# Swapping side chains on a minibinder for a Helicobacter putative periplasmic protein

The binder covers a mixed surface on this putative periplasmic protein from Helicobacter: a stretch of strand, a loop rich in nonpolar residues, and a small helical patch.

Target sequence: MKKKTLGVLFFAALFAKEESFITIEEYGKELYKNPRGIGCIHCHGSDGRGGVIASYKHKNIPKILKAPDITVLDFETFKKRTLMDKGVMPKYHLTDTELQAIFAFLHSNLNP

Starting binder, 70 residues: DVRDIFRDIANNPEAVPNLSAMRAIATAYLRNLLAAEDEGGGPSDEAKEMIAILRALLAKLEELEAKSSQ

Predicted starting complex, target first:
Amino acid sequence: MKKKTLGVLFFAALFAKEESFITIEEYGKELYKNPRGIGCIHCHGSDGRGGVIASYKHKNIPKILKAPDITVLDFETFKKRTLMDKGVMPKYHLTDTELQAIFAFLHSNLNP
Amino acid sequence: DVRDIFRDIANNPEAVPNLSAMRAIATAYLRNLLAAEDEGGGPSDEAKEMIAILRALLAKLEELEAKSSQ
């Protein structure tokens, strides 16, 4: 029996279970990856905890471009920063519902 | 000043540990500048300079990504 046949069966079983209402957290996870723009995941990482993007010097002073940890923000600050044209972070055009979903993901068991 | 940040990074792109993230930022910012150009009476001199900086940065990032794939 070839293992490839087992893979096809598993795929078919997944389709049979597609009664699914996705949770707000699952919806938020997908928006975090694809918010109709550059995915948050590219800069803030899979967990939203951020990291160093680049090191550079400005007038011989060392500087670091860092994506901050966004899991520690309250919702109002998260929303404000996501919709604001500030610094190097791109401006996003997301609804309040979409922002609530991303926020729910970041604070959920899907983001341990 | 964001223009200074992108220019300084472009001058030493090998100090960028996360090339994918840097490319994503530069791409999004360039797209937003070009969209604003279409809404108004053309880009300001500052926007023209920023567009040039972003295009140069993206080209350098592409070269570095190609090298890292070897």

The binder's first helix lies against target Tyr56, His58 and Val88. The following loop runs along target Ile53 to Ser55, and the second helix covers target Ile38, His42, Cys43, Ile53 and Pro90. Every structure and binding outcome here is computed, not measured. Each variant is made from the best design so far, called the reference.

## Y29N

With Y29N, affinity for the target is predicted to increase. Tyr29, on the binder's second helix, only grazes target Gly87 and Val88. Asn29 hydrogen-bonds to the target's Val88 backbone and rests against Pro90, suggesting that a short amide suits this loop. The swap is kept.

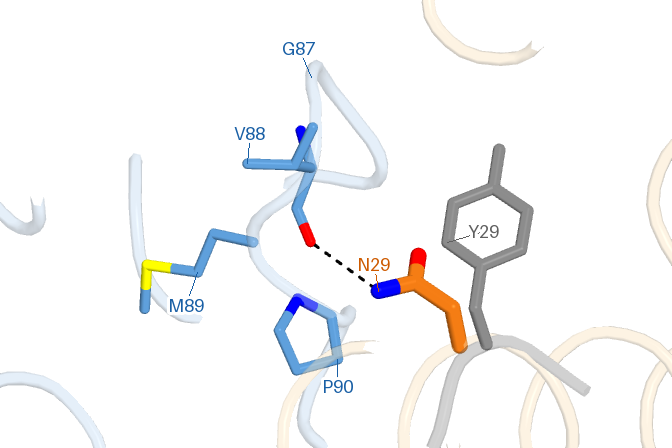
Y29N beside target Gly87 to Pro90, with the old side chain gray, the new one orange and target residues blue. Dashes in these pictures mark polar contacts in a single prediction; only those that persist from model to model count as bonds in the text.

## V2E

Set against the reference, the V2E variant is indistinguishable in predicted binding. In the first helix, Val2 touches target Gly87 and Val88. Glu2 gives up Val88 but hydrogen-bonds to the Gly87 backbone, perhaps an even trade. Val2 stays.

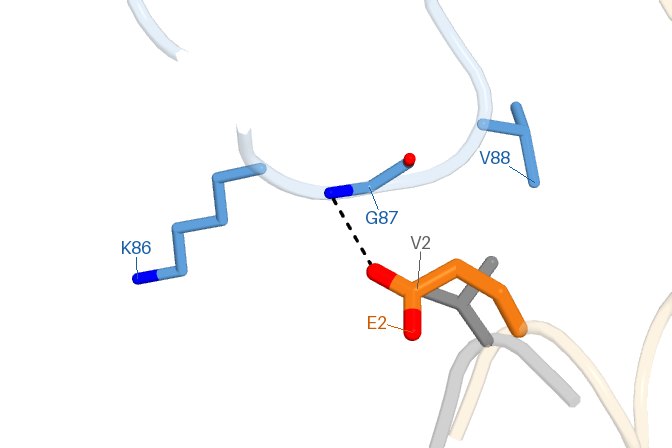
V2E beside target Lys86, Gly87 and Val88.

## I5R, D8S and A21E

This variant combines I5R, D8S and A21E, and its modelled binding is far weaker than the reference's. Originally, binder Ile5 meets target Tyr56 and Val88, binder Asp8 hydrogen-bonds to target His58, and binder Ala21 sits against target Cys43 and Ile53. The variant cannot be placed reliably. Putting charges into nonpolar contacts may be responsible, but no swap is isolated.

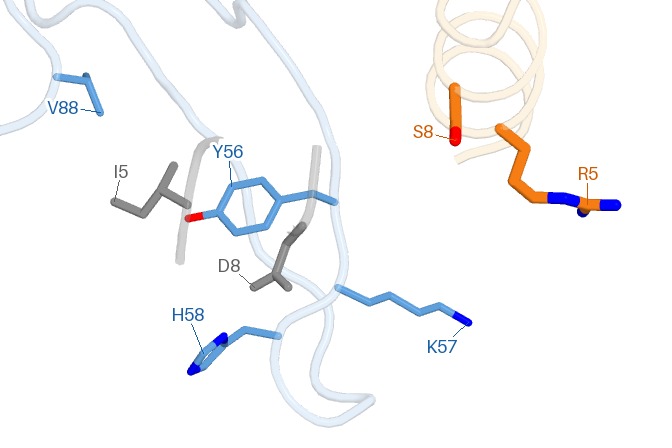
I5R and D8S, laid onto the reference pose, near target Tyr56, Lys57, His58 and Val88.

## N29L

N29L on the binder: predicted binding is down against the reference. Leu29 leans on target Val88 and Pro90, but its hydrocarbon side chain cannot make asparagine's hydrogen bond to the backbone, a likely reason for the drop. Asn29 stays.

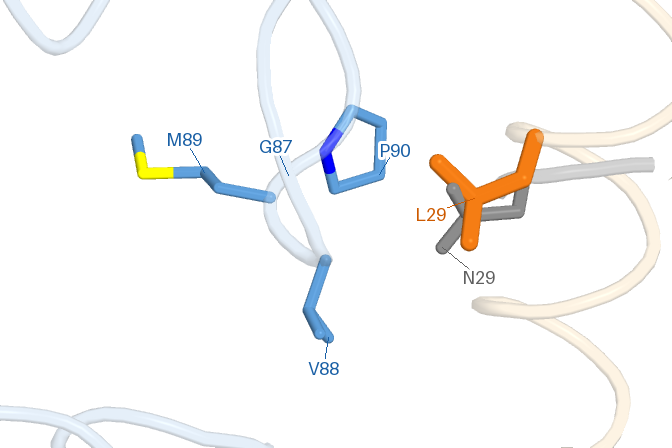
N29L beside target Gly87 to Pro90.

## F6W, I25M and N29Q

With F6W, I25M and N29Q, affinity is expected to decrease. In the reference, binder Phe6, Ile25 and Asn29 all meet target Val88, with Ile25 also reaching target Cys43 and Ile53. Larger or longer side chains might crowd this cluster, but the variant's pose is too uncertain to tell.

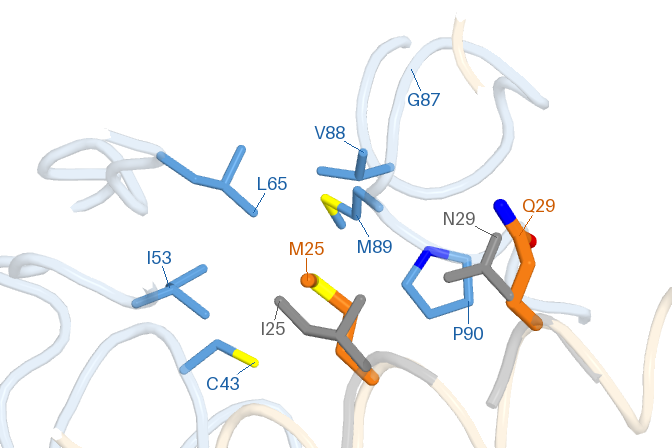
I25M and N29Q near target Cys43, Ile53, Leu65 and Val88.

## F6L and D8Y

Compared with the reference, the variant carrying F6L and D8Y has much the same computed binding. Leu6 only brushes target Val88, where Phe6 sits closer. Tyr8 still lies against target Tyr56 and Lys57 but loses aspartate's hydrogen bond to His58. A backbone bond gained between binder Ala15 and target Ser55 may compensate. Neither swap is kept.

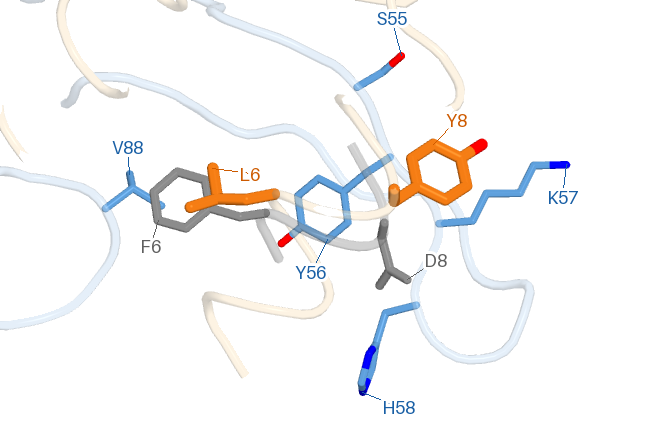
D8Y and F6L near target Ser55 to His58 and Val88.

## P17I and P43D

Here the variant carries P17I and P43D, and its predicted binding is stronger than the reference's. In the binder's loop, Ile17 touches target Ile53 and Ala54 less than proline does. However, backbone hydrogen bonds now join binder Val16 to target Ser55 and binder Asn18 to target Ile53. Removing proline's rigid ring plausibly lets the loop pair with the strand. Binder position 43, in another loop, has no lasting target contact either way, though it may contribute. Both swaps are kept.

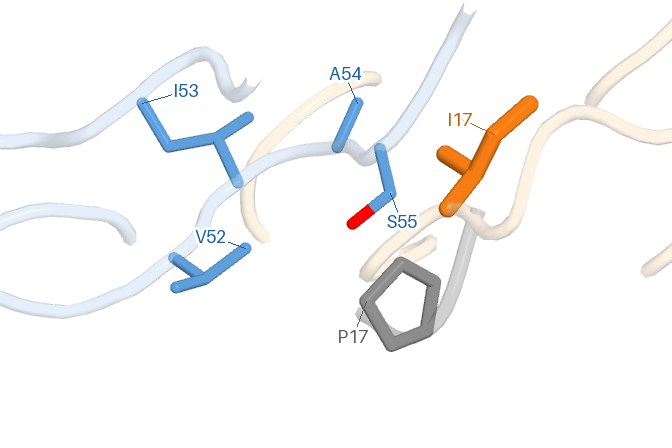
P17I beside target Val52 to Ser55.

## A15K, S20T and A28G

A15K, S20T and A28G on the binder: modelled binding is up. Loop residue 15 trades contact with target Tyr56 for packing and a backbone hydrogen bond at Ser55. In the second helix, Thr20 settles against target His42, which serine only skims, while Gly28 loses most of alanine's contact with target Ile38 and Pro90. Binder Ile17 also gains a backbone bond to target Ile53. Closer strand pairing may explain the gain, but credit cannot be divided. All three enter the reference.

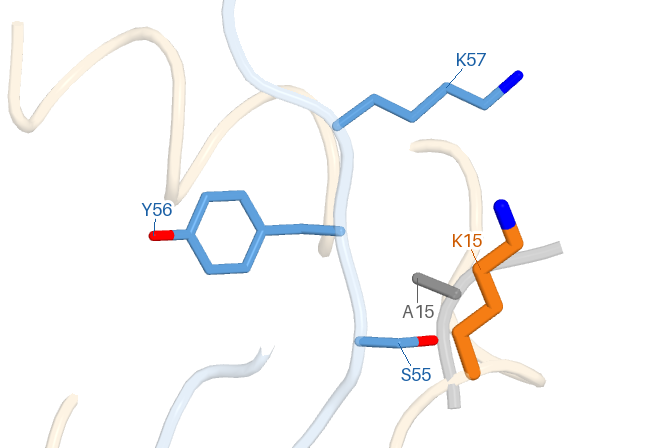
A15K beside target Ser55, Tyr56 and Lys57.

## D1S, I17Q and N29H

Given D1S, I17Q and N29H, affinity is predicted to fall. At the binder's tip, Ser1 loses a faint contact with target His58. Gln17 keeps its backbone pairing and adds a hydrogen bond to target Ser55. His29 bonds to the backbone of target Gly87 as well as Val88. These richer contacts do not explain the decline.

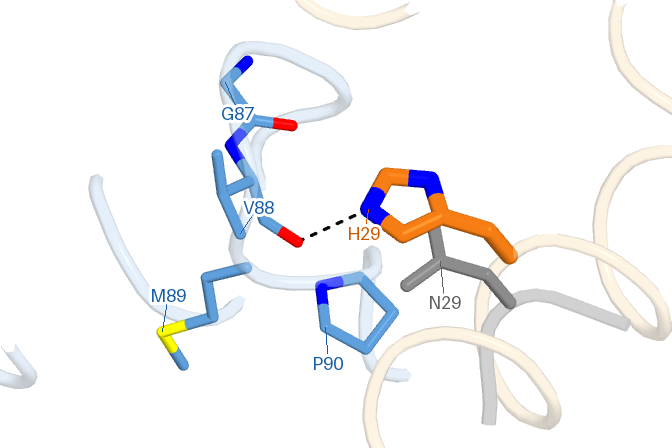
N29H beside target Gly87 to Pro90.

## N29H

Set against the reference, N29H alone is inferior in predicted binding. His29 retains the hydrogen bond to target Val88 and the contact with Pro90, adding packing against Val88 and Met89. The bond alone therefore seems insufficient, and asparagine's compact shape probably matters too.

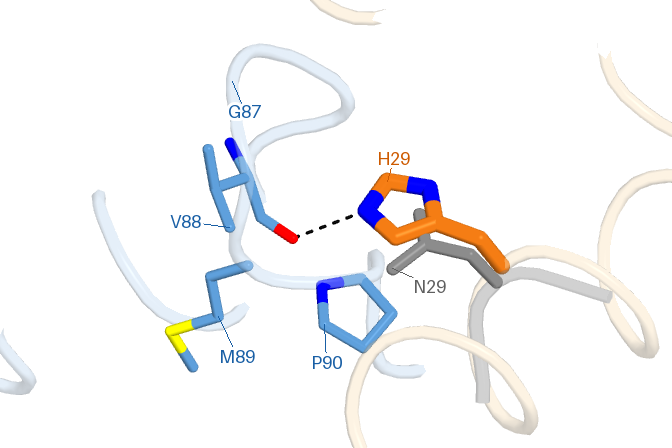
N29H with target Gly87, Val88, Met89 and Pro90.

## V16T, I17Y and A24M

This variant brings together V16T, I17Y and A24M, and its computed binding is on par with the reference's. Thr16, like valine, hardly reaches the target. Tyr17 spreads across target Val52 to Ser55 and hydrogen-bonds to Ser55, while Met24 reaches target Ile38 as well as His42. The extra contact brings no net gain, and the reference stands.

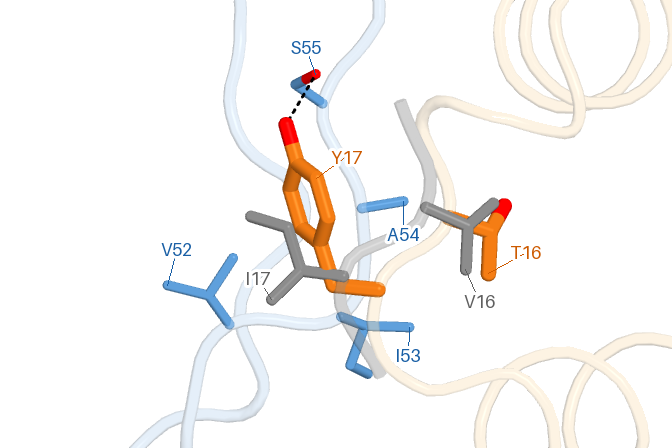
I17Y and V16T beside target Val52 to Ser55.

## I5T, V16M and M22R

I5T, V16M and M22R on the binder: predicted binding is sharply down. The pose changes, and none of the new residues holds a target contact. Binder position 5 loses target Tyr56 and Val88, position 16 its slight touch on the strand, and position 22 target Ile53 and Leu65. Polar replacements for Ile5 and Met22 may undo the nonpolar core of the interface.

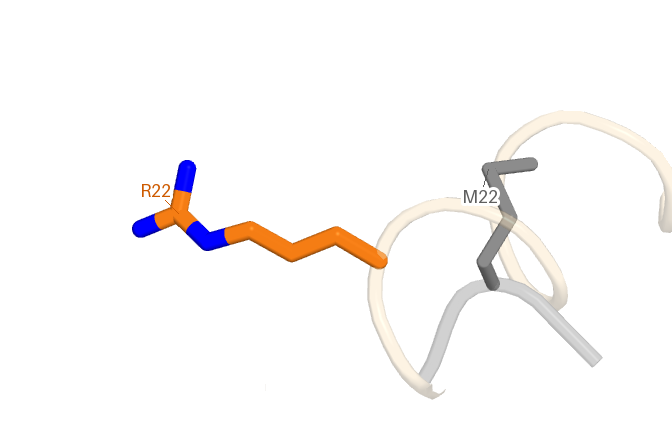
M22R, with the old binder laid onto the new pose and no target residue near enough to draw.

## D1P, R3K and I51M

With D1P, R3K and I51M, affinity is expected to increase. Pro1 grazes target His58 just as aspartate does. Binder positions 3 and 51, in the first and third helices, make no consistent target contact before or after. The contacts leave this gain unexplained. All three swaps are kept.

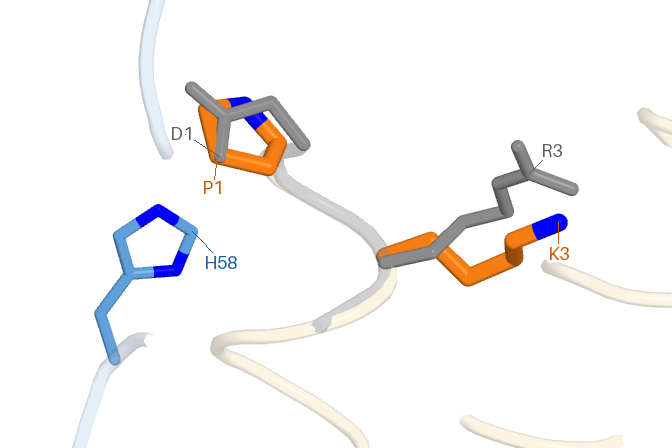
D1P and R3K with target His58.

## A21M and N29Y

Beside the reference, the variant with A21M and N29Y is far inferior in modelled binding. Met21 meets the same target residues as alanine, Cys43 and Ile53, so its bulk may simply crowd them. Tyr29 touches target Val88 but loses the hydrogen bond and the Pro90 contact. Tyrosine's earlier showing suggests that it accounts for at least part of the drop.

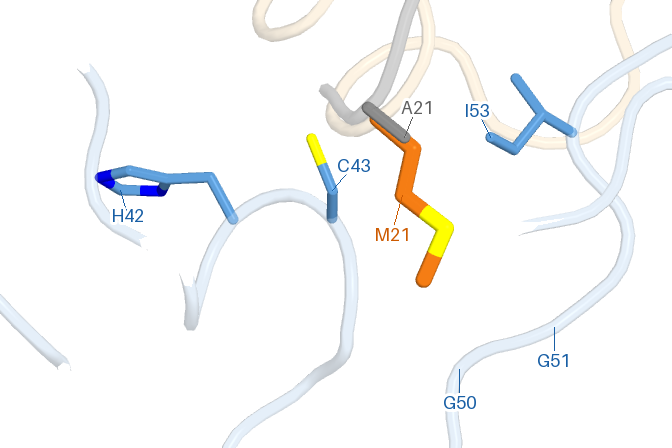
A21M near target His42, Cys43 and Ile53.

## K15G and I17P

Here the swaps are K15G and I17P, and predicted binding is much weaker than the reference's. Gly15 keeps the backbone bond to target Ser55 and removes a positive charge near target Lys57, but loses lysine's packing. Pro17 touches target Ile53, yet binder residues 17 and 18 both lose their backbone bonds to it. Proline, rigid and lacking an amide hydrogen, probably disrupts the pairing, though glycine may share the blame.

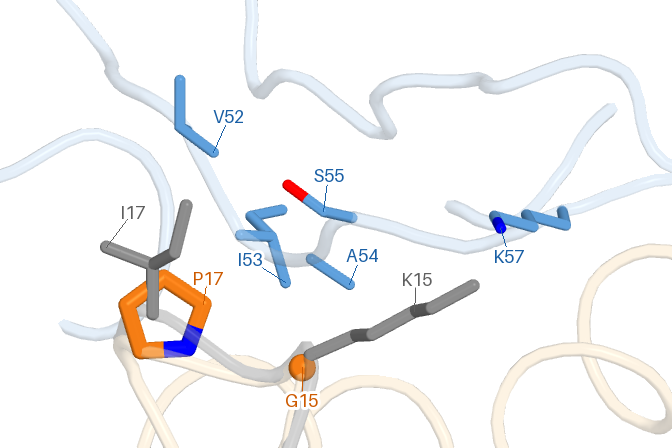
I17P and K15G beside target Val52 to Ser55 and Lys57.

## D8E and G28W

D8E and G28W on the binder: computed binding is far down. Glu8 loses aspartate's hydrogen bond to the target's Lys57 backbone and most of its contact with Tyr56 and Lys57. Trp28 covers target Ile38, Pro90 and Tyr92, far more than glycine does, while binder Ala24 leaves target His42. The large ring may wedge the helix away, but the two effects cannot be separated. Neither swap is kept.

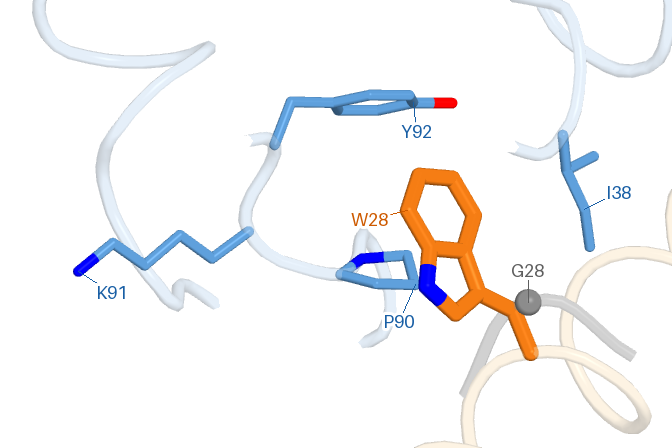
G28W beside target Ile38, Pro90, Lys91 and Tyr92.

## The resulting design

The best design carries D1P, R3K, A15K, P17I, S20T, A28G, Y29N, P43D and I51M. Its predicted binding is far better than the starting binder's, and its interface is modelled with confidence.

Final sequence: PVKDIFRDIANNPEKVINLTAMRAIATGNLRNLLAAEDEGGGDSDEAKEMMAILRALLAKLEELEAKSSQ

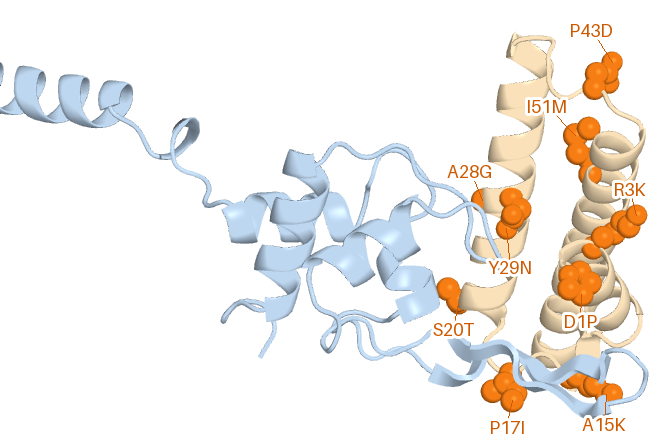
The final complex, with the target pale blue, the binder pale orange and side chains changed from the start as orange spheres.

## What this target wants from a binder

The predictions favor a nonpolar core, with binder Ile5, Phe6 and Ile9 over the target's Tyr56 and Val88, and binder Ala21, Met22 and Ile25 around target Ile53. Variants that put charges into this core fare very poorly, although each carries several swaps.

Around the core, they favor hydrogen bonds to the target's backbone. Compact Asn29 bonds to target Val88 and outperforms tyrosine, leucine and histidine. Binder Asp8 reaches target Lys57, and binder Lys15, Ile17 and Asn18 pair with the strand at target Ser55 and Ile53, which argues against proline at position 17.

Combined swaps also suggest keeping binder positions 21 and 28 small. Bulk added merely to touch more of this surface does not reliably improve predicted binding.